User: The target is a beta-lactamase from an unclassified Campylobacter, possibly just one domain of it.

Target sequence: MRILLACVFMFIQIFADQSDITQEMSALEQGCKNSVAKDCYRLGIIFEMQKNQAKAAEYYNLGCELGNMSACHDFAIISLEIPDANKSKIGD

Starting antibody Fv, with heavy (HC) and light (LC) chains each numbered sequentially: VH: EVQLLESGPELVRLGASVKVSCKASGYTFTSFLMYWVKQSHGKSLEWIGYIYPEKGDTSYNQKFKGKATLTVDKSSSTAFMHLNSLTSEDSAVYYCARGLFYGRIATEDMYWGQGTSVTVSS VL: DIVMTQAAPSVPVTPGESVSISCRSSKSLEDLFGNQELYWFLQRPGQSPQLLIYRASNRASGVPDRFSGSGSGTAFTLRISKVEAEDVGVYYCMQMEESPLTFGGGTKLDVK

Predicted complex (target, then binder):
Amino acid sequence: MRILLACVFMFIQIFADQSDITQEMSALEQGCKNSVAKDCYRLGIIFEMQKNQAKAAEYYNLGCELGNMSACHDFAIISLEIPDANKSKIGD
Amino acid sequence: EVQLLESGPELVRLGASVKVSCKASGYTFTSFLMYWVKQSHGKSLEWIGYIYPEKGDTSYNQKFKGKATLTVDKSSSTAFMHLNSLTSEDSAVYYCARGLFYGRIATEDMYWGQGTSVTVSS
Amino acid sequence: DIVMTQAAPSVPVTPGESVSISCRSSKSLEDLFGNQELYWFLQRPGQSPQLLIYRASNRASGVPDRFSGSGSGTAFTLRISKVEAEDVGVYYCMQMEESPLTFGGGTKLDVK
Repeated sequence: MRILLACVFMFIQIFADQSDITQEMSALEQGCKNSVAKDCYRLGIIFEMQKNQAKAAEYYNLGCELGNMSACHDFAIISLEIPDANKSKIGD
Repeated sequence: EVQLLESGPELVRLGASVKVSCKASGYTFTSFLMYWVKQSHGKSLEWIGYIYPEKGDTSYNQKFKGKATLTVDKSSSTAFMHLNSLTSEDSAVYYCARGLFYGRIATEDMYWGQGTSVTVSS
Repeated sequence: DIVMTQAAPSVPVTPGESVSISCRSSKSLEDLFGNQELYWFLQRPGQSPQLLIYRASNRASGVPDRFSGSGSGTAFTLRISKVEAEDVGVYYCMQMEESPLTFGGGTKLDVK
């Protein structure tokens, strides 16, 4: 009984965390498109946590171009890790 | 151990161009931003821009767009700043500086070149 | 652009005294992680700038503990306890929260 309840609680918590992340990412994408530099940077962090380095680099670069210096610093490092083939998908 | 060695003083004519070099040693050149800073006599410091040495991407202070061009040569671990169409307002000391950050990790120091004096004469 | 203001262009000091140097920013310098992106430099006569304090309160490598930084948001202070002759120079604050990076006007420590 206790083990089953703990598993259900953990499962509910995992789903709540995923829903919160999805809603946050949607809001951040809109903020980034509206030139909010910090939103681009935070979105890059989320993609890096998901091990999507190409998307992380894309959003770090956007945040940097919009003036967020933390994004500039993270872009400098993550761009060293991106294979050249994946770079062609980021743009010019 | 980290050292930034800038090129020597420049005396140049109005309307000419100048290229300042900054040779880096003692660290992985491509892992840190390289900043460039201007200091006019008796005035504060002004950020010109920075360059990502690995890919050569740049960001400029709007005041210096069209005036300064930043480049690197990775094979010699050297950063360059080209100033065009020189006027008396361009007379200053110019510094290169290795940024403090390795990604989001602040290292415990920032390193500066010794400065390059540029004097624009009529 | 974030404007950095150092209200005192110079501060006279006698060796052994303590001094404080103030810096204000036109916007908060707090980043997403709660760090204060405020930096202090010393430029001694004829020398390039030297980092003293990063992120408002952390001493750079080799900087004596008589130097300390404090503040948050838009108001910051560099304190130098027991000033020594080698502390002569101009002290600049700089913000690195957003580009363009901007410096204060400098405060000269004038040893009497």

Expert: All the structures and binding effects here come from computation, not from measurement.

User: Does mutating HC arginine 104 to proline improve binding to the target?

Expert: No, predicted binding is worse. HC Arg104, in CDR-H3, forms salt bridges with the target's Glu48 and Asp74 and a hydrogen bond with its Tyr60. With proline, the model cannot place the antibody reliably. Proline has no charge and donates no hydrogen bonds, so this acidic patch probably loses its partner. The starting design remains the parent sequence, on which the next round builds.

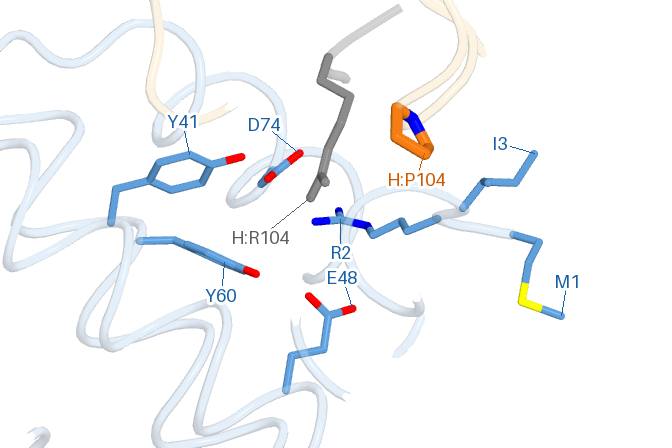
HC arginine 104 to proline with target residues including Glu48, Tyr60 and Asp74; the old side chain is gray, the new one orange and the target's residues blue. Only one of the repeated predictions is pictured each time, with dashes for its possible hydrogen bonds; only those that persist from model to model count as bonds in the text.

User: Does HC aspartate 57 to leucine improve complementarity at the interface?

Expert: Yes, predicted binding improves. HC Asp57, in CDR-H2, only grazes the target's Phe75, whereas leucine rests against Phe75, Lys89 and Ile90. HC Tyr52 also gains a hydrogen bond to the backbone of target Ala76. A nonpolar side chain likely suits this greasy surface better than a carboxylate, which is costly to strip of water. HC Leu57 joins the parent sequence.

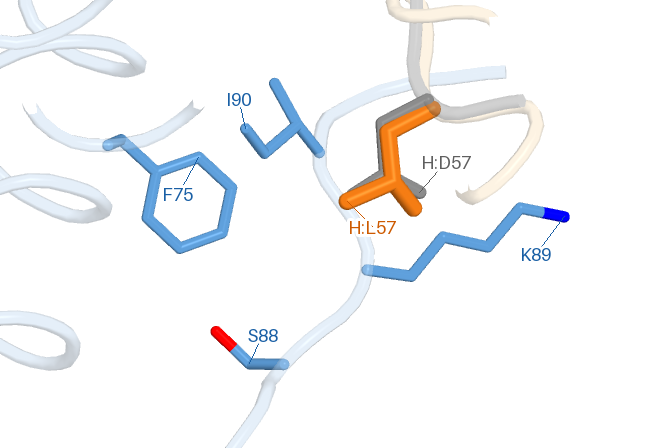
HC aspartate 57 to leucine, with target Phe75, Lys89 and Ile90.

User: In the computational model, does LC leucine 101 to phenylalanine tighten or loosen the complex?

Expert: It loosens the modelled complex greatly. LC Leu101, in CDR-L3, lies against the target's Met69, and with phenylalanine no dependable binding arrangement emerges. Both residues are hydrophobic, so the likely problem is shape: a larger, rigid ring may not fit there. Leucine stays.

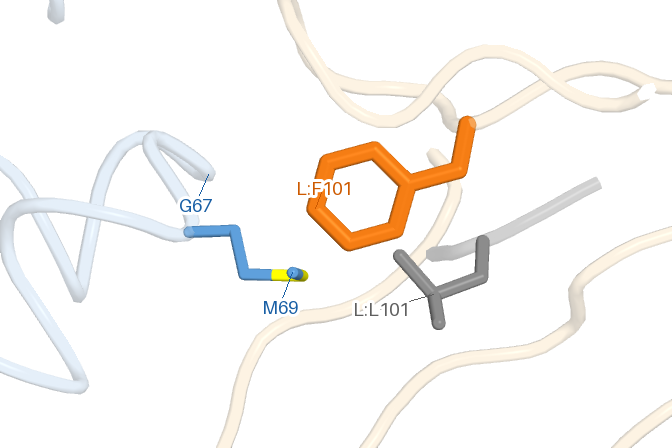
LC leucine 101 to phenylalanine, with target Gly67 and Met69.

User: Does LC serine 99 to methionine improve binding?

Expert: Yes, the prediction improves. LC Ser99, also in CDR-L3, makes a backbone-to-backbone hydrogen bond with the target's Gly67. Methionine preserves it and adds packing against Cys64, Gly67, Met69 and Cys72. Its long, flexible side chain seems to cover a sulfur-rich surface that serine cannot reach. Although HC Arg104 loses a backbone hydrogen bond to target Asp74, the mutation is carried forward.

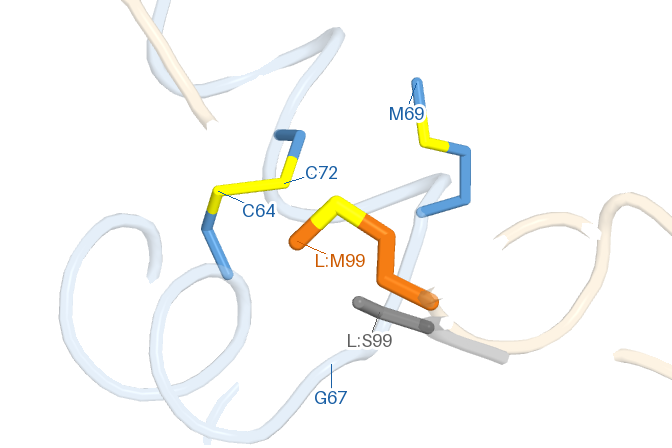
LC serine 99 to methionine, with target Cys64, Gly67, Met69 and Cys72.

User: Do HC lysine 55 to arginine and HC leucine 57 to aspartate together improve complementarity?

Expert: No, predicted binding worsens sharply. HC Arg55 touches the target's Ser79 and Leu80 just as lysine does. HC Asp57, however, gives up leucine's contact with target Phe75, and HC Tyr35 loses its hydrogen bond to target His73. The second round makes the return to aspartate the likelier cause, though arginine is not tested alone. Neither mutation is kept.

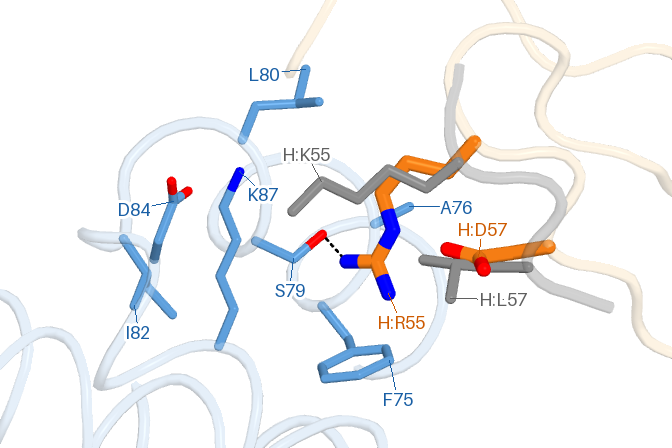
HC lysine 55 to arginine and HC leucine 57 to aspartate, with target residues including Phe75, Ser79 and Leu80.

User: Do HC arginine 104 to isoleucine and LC leucine 32 to valine tighten or loosen the modelled complex?

Expert: They loosen it greatly in the prediction. In this parent's model, HC Arg104 lies against the target's Asp74, while isoleucine only brushes Ile77. LC Val32, in CDR-L1, retains leucine's contacts with target Lys38, Tyr41 and Arg42. As with proline, taking the positive charge away from the acidic patch is a plausible cause, but valine may contribute too. The parent sequence stands.

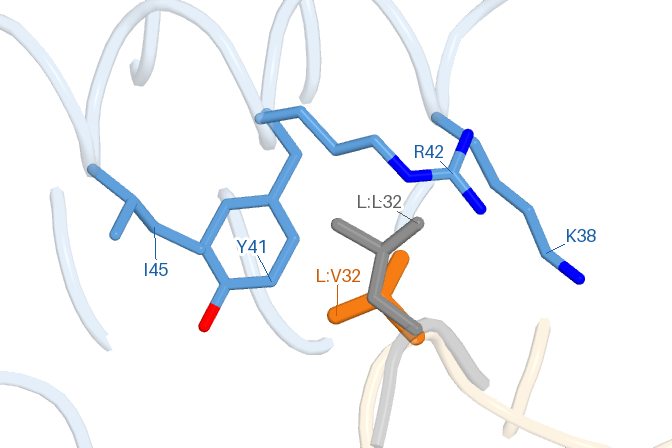
LC leucine 32 to valine, with target Lys38, Tyr41, Arg42 and Ile45.

User: Does HC tyrosine 52 to phenylalanine improve binding?

Expert: Yes, binding is predicted to improve. Either ring, in CDR-H2, sits against the target's Ala76 and Leu80, and HC Phe101 actually loses its packing on target His73, so the contacts do not explain the gain. Possibly this nonpolar spot is better served without a hydroxyl. HC Phe52 enters the parent sequence.

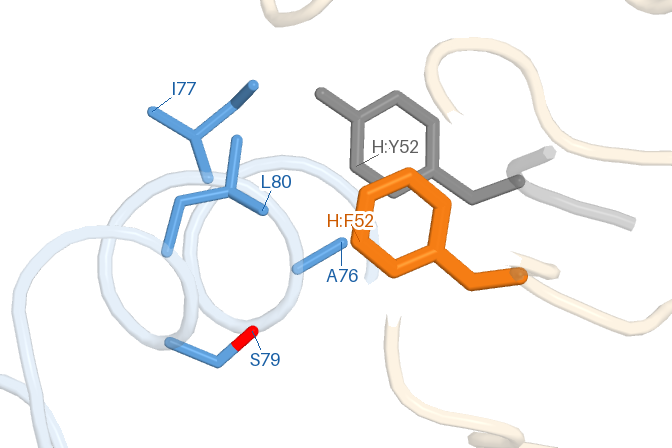
HC tyrosine 52 to phenylalanine, with target Ala76, Ile77, Ser79 and Leu80.

User: Do HC phenylalanine 52 to tyrosine and HC leucine 57 to phenylalanine improve complementarity?

Expert: No, predicted binding is essentially unchanged. HC Tyr52 hydrogen-bonds to the backbone of target Ala76 but leaves Leu80. HC Phe57 keeps the target's Phe75 and Lys87, trading Ala76 and Ile90 for Ser79. Elsewhere, HC Phe101 and Tyr102 pick up target His73 and Ile77, respectively. Gains and losses may cancel, and neither mutation is adopted.

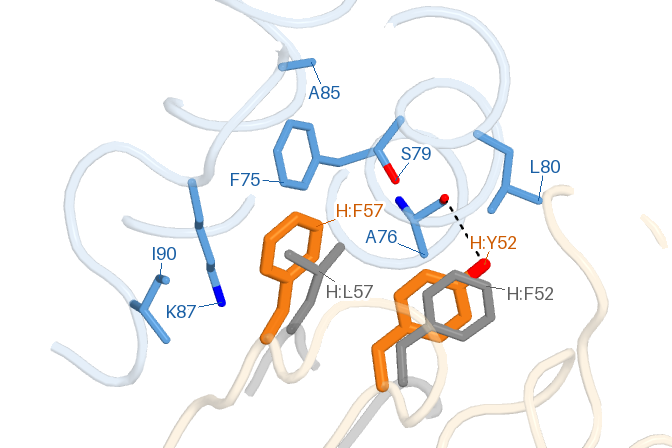
HC phenylalanine 52 to tyrosine and HC leucine 57 to phenylalanine, with target residues including Phe75, Ala76, Ser79 and Leu80.

User: In the model, does HC phenylalanine 101 to tyrosine tighten or loosen the complex?

Expert: Neither; the modelled complex holds about as well. HC Phe101, in CDR-H3, hardly reaches the target's His73, and tyrosine makes fuller contact with it. The added hydroxyl finds no hydrogen-bond partner on the target, which may be why little changes. Phenylalanine stays.

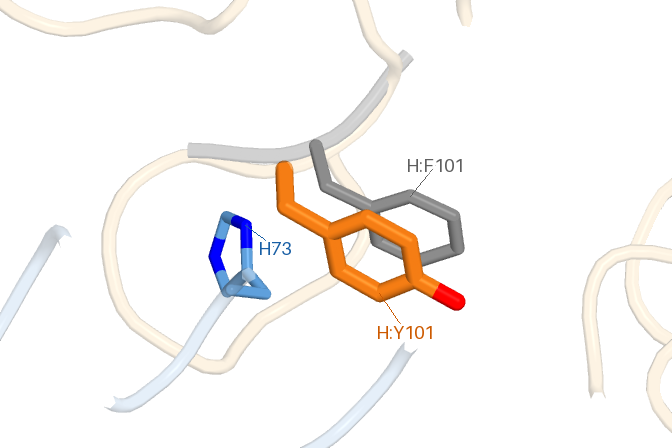
HC phenylalanine 101 to tyrosine, with target His73.

User: Does HC threonine 58 to phenylalanine improve binding?

Expert: No, it is predicted to be roughly neutral. HC Thr58, in CDR-H2, has no lasting contact with the target. Phenylalanine just skims Ile90, Gly91 and Asp92 at the end of the target chain, while HC Phe101 regains target His73. Glancing contact with a possibly mobile tail probably buries too little surface to matter. The mutation is dropped.

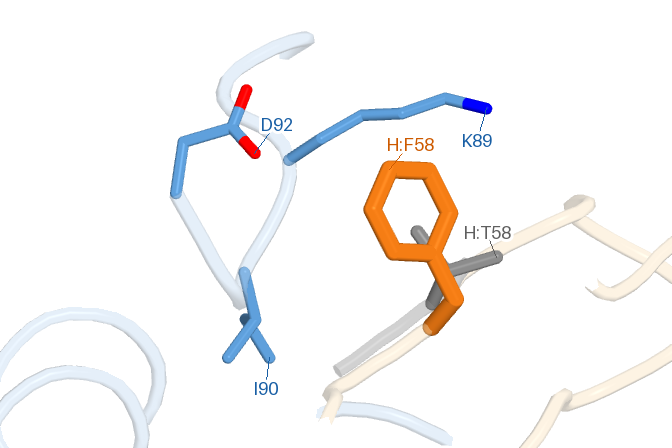
HC threonine 58 to phenylalanine, with target Lys89, Ile90 and Asp92.

User: Do HC leucine 33 to phenylalanine and HC glycine 99 to aspartate improve complementarity?

Expert: Yes, predicted binding improves. HC Leu33, in CDR-H1, touches only the target's His73, while phenylalanine spreads across Met69, Cys72, His73 and Ala76. In CDR-H3, HC Gly99 has no stable contact, but aspartate rests against His73 and hydrogen-bonds to it, a natural pairing of carboxylate and imidazole. HC Phe101 also settles onto His73, and HC Lys55 leaves target Ser79. Broader packing and the new polar bond may both help, but this round cannot divide the credit. Both mutations join the parent sequence.

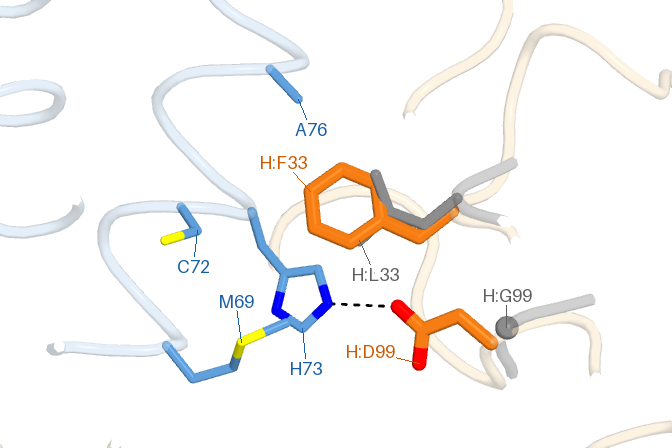
HC leucine 33 to phenylalanine and HC glycine 99 to aspartate, with target Met69, Cys72, His73 and Ala76.

User: On this new parent, does HC phenylalanine 101 to tyrosine tighten or loosen the modelled complex?

Expert: Neither; the prediction is about the same. Both rings now lie against the target's His73, and HC Lys55 recovers its contact with target Ser79. The shared ring appears to supply the contact, with the hydroxyl adding little. The parent sequence is unchanged.

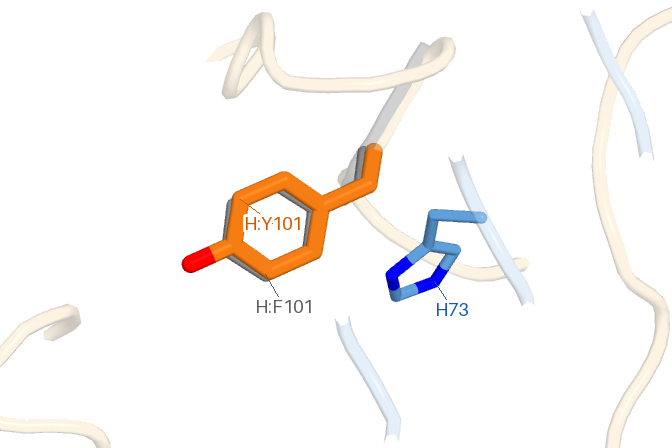
HC phenylalanine 101 to tyrosine, with target His73.

User: Does HC alanine 106 to proline improve binding?

Expert: No, it is roughly neutral in the prediction. Neither residue makes sustained contact with the target from this part of CDR-H3. Proline can stiffen a loop, but any such effect brings no evident benefit here, so alanine remains.

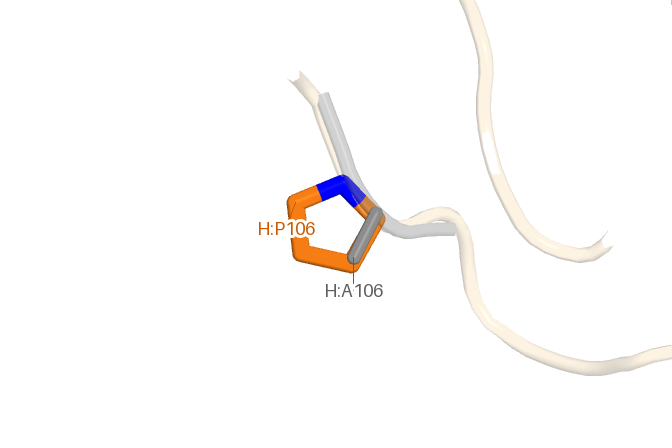
HC alanine 106 to proline, with no target residue near enough to be drawn.

User: Do HC glutamate 54 to glycine and HC phenylalanine 101 to tyrosine improve complementarity?

Expert: No, predicted binding hardly moves. HC Glu54, in CDR-H2, leans on the target's Leu80, which glycine scarcely reaches. HC Tyr101 keeps the contact with target His73, and HC Lys55 regains target Ser79. Since tyrosine alone is neutral on this parent, the glutamate's contact seems to be worth little. Neither mutation is retained.

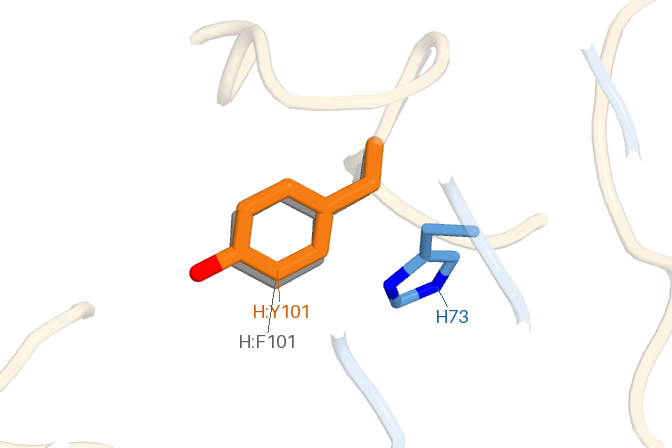
HC phenylalanine 101 to tyrosine, with target His73.

User: In the model, does LC phenylalanine 33 to isoleucine tighten or loosen the complex?

Expert: Neither; the modelled complex is about as tight. LC Phe33, in CDR-L1, packs against the target's Tyr41 and Ile45, while isoleucine holds no consistent contact. The contacts alone would suggest a loss, so this patch may contribute less than it appears to. The parent sequence keeps phenylalanine.

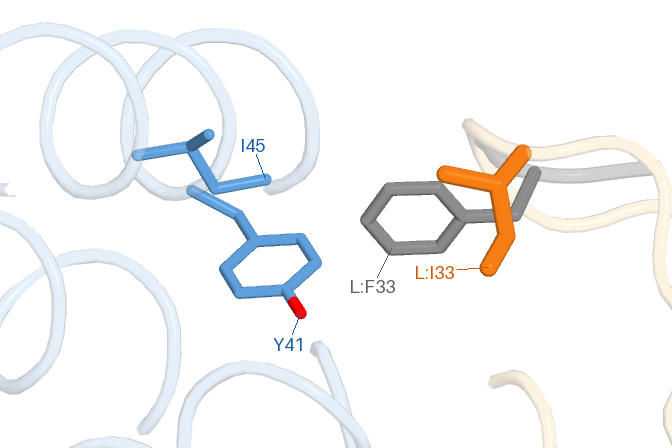
LC phenylalanine 33 to isoleucine, with target Tyr41 and Ile45.

User: Does LC phenylalanine 33 to leucine improve binding?

Expert: No, predicted binding is roughly level. Leucine also lets go of the target's Tyr41 and Ile45, and neighbouring LC Leu32 loses target Lys38. Together with the isoleucine result, this suggests the ring is dispensable, though replacing it gains nothing. Phenylalanine remains.

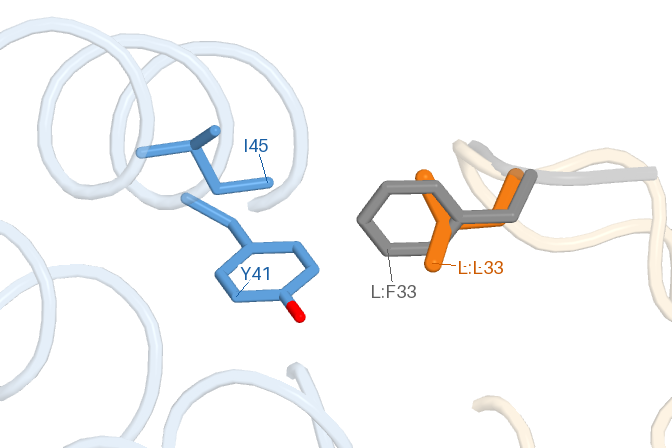
LC phenylalanine 33 to leucine, with target Tyr41 and Ile45.

User: Does HC phenylalanine 33 to methionine improve complementarity?

Expert: No, binding is predicted to stay about the same. Methionine keeps the target's Met69, Cys72 and His73 but loses Ala76. Meanwhile, HC Tyr35 regains its hydrogen bond to target His73, and HC Lys55 touches target Ser79. A hydrophobic side chain with enough reach seems to serve here, aromatic or not. The mutation is not carried forward.

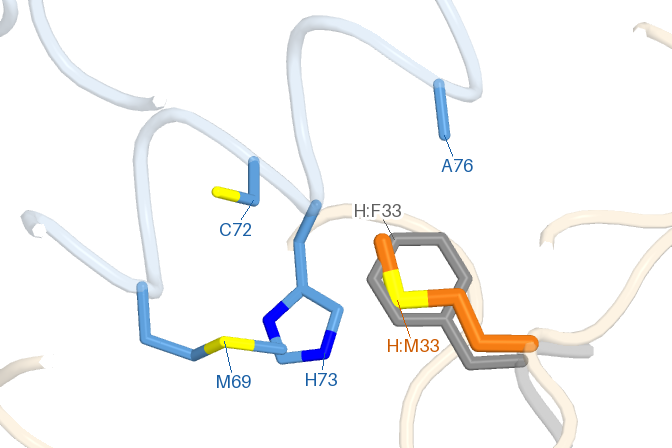
HC phenylalanine 33 to methionine, with target Met69, Cys72, His73 and Ala76.

User: In the model, does HC tyrosine 50 to arginine tighten or loosen the complex?

Expert: It loosens the modelled complex. HC Tyr50, in CDR-H2, covers the target's Met69 and Cys72, whereas arginine keeps only Cys72. HC Phe33 and Tyr35 lose Met69 as well. A charge with no acidic partner probably disrupts the hydrophobic cluster around that methionine. Tyrosine stays.

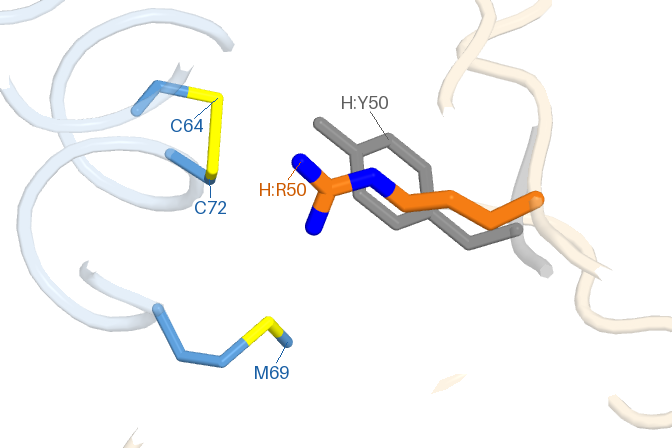
HC tyrosine 50 to arginine, with target Cys64, Met69 and Cys72.

User: Which design is best overall, and what does this target want from a binder?

Expert: The best combines HC leucine 33 to phenylalanine, tyrosine 52 to phenylalanine, aspartate 57 to leucine and glycine 99 to aspartate with LC serine 99 to methionine. It is predicted to bind far better than the starting design, and its interface is modelled with confidence.

Its sequence is: VH: EVQLLESGPELVRLGASVKVSCKASGYTFTSFFMYWVKQSHGKSLEWIGYIFPEKGLTSYNQKFKGKATLTVDKSSSTAFMHLNSLTSEDSAVYYCARDLFYGRIATEDMYWGQGTSVTVSS VL: DIVMTQAAPSVPVTPGESVSISCRSSKSLEDLFGNQELYWFLQRPGQSPQLLIYRASNRASGVPDRFSGSGSGTAFTLRISKVEAEDVGVYYCMQMEEMPLTFGGGTKLDVK

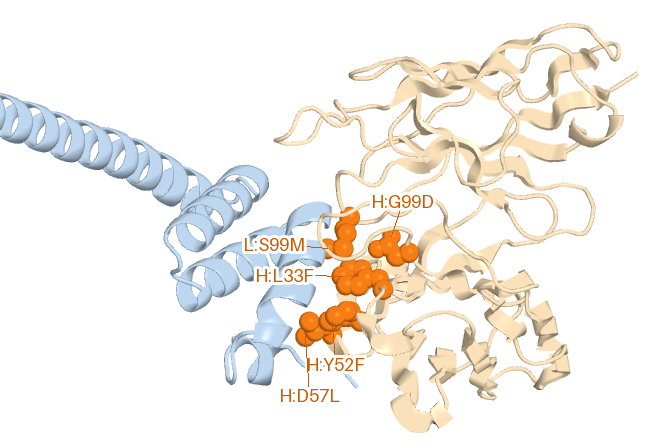
The whole final complex, with the target pale blue, the binder pale orange and the side chains that differ from the start as orange spheres.

The predictions favor well-fitted hydrophobic cover over the target's mostly helical surface. Around target Met69 and Cys72, that means tyrosine at HC 50, phenylalanine or methionine at HC 33, methionine at LC 99 and leucine at LC 101. Along target Phe75, Ala76 and Leu80, it means phenylalanine at HC 52 and leucine at HC 57.

They favor charges that have partners. In the final model, HC Arg104 pairs with target Glu48 and Asp74 and hydrogen-bonds to Tyr60. HC Asp99 bonds to target His73, although its separate benefit is untested. LC Glu97, never varied, forms a salt bridge with target Lys38.

The predictions argue against replacing HC Arg104 with a nonpolar residue, putting aspartate at HC 57 or arginine at HC 50, and enlarging LC Leu101 to phenylalanine. The changes tried at HC 54, 58, 101 and 106 and at LC 33 make little predicted difference, so gaining or losing a contact matters less than where it lies and how well the side chain fits.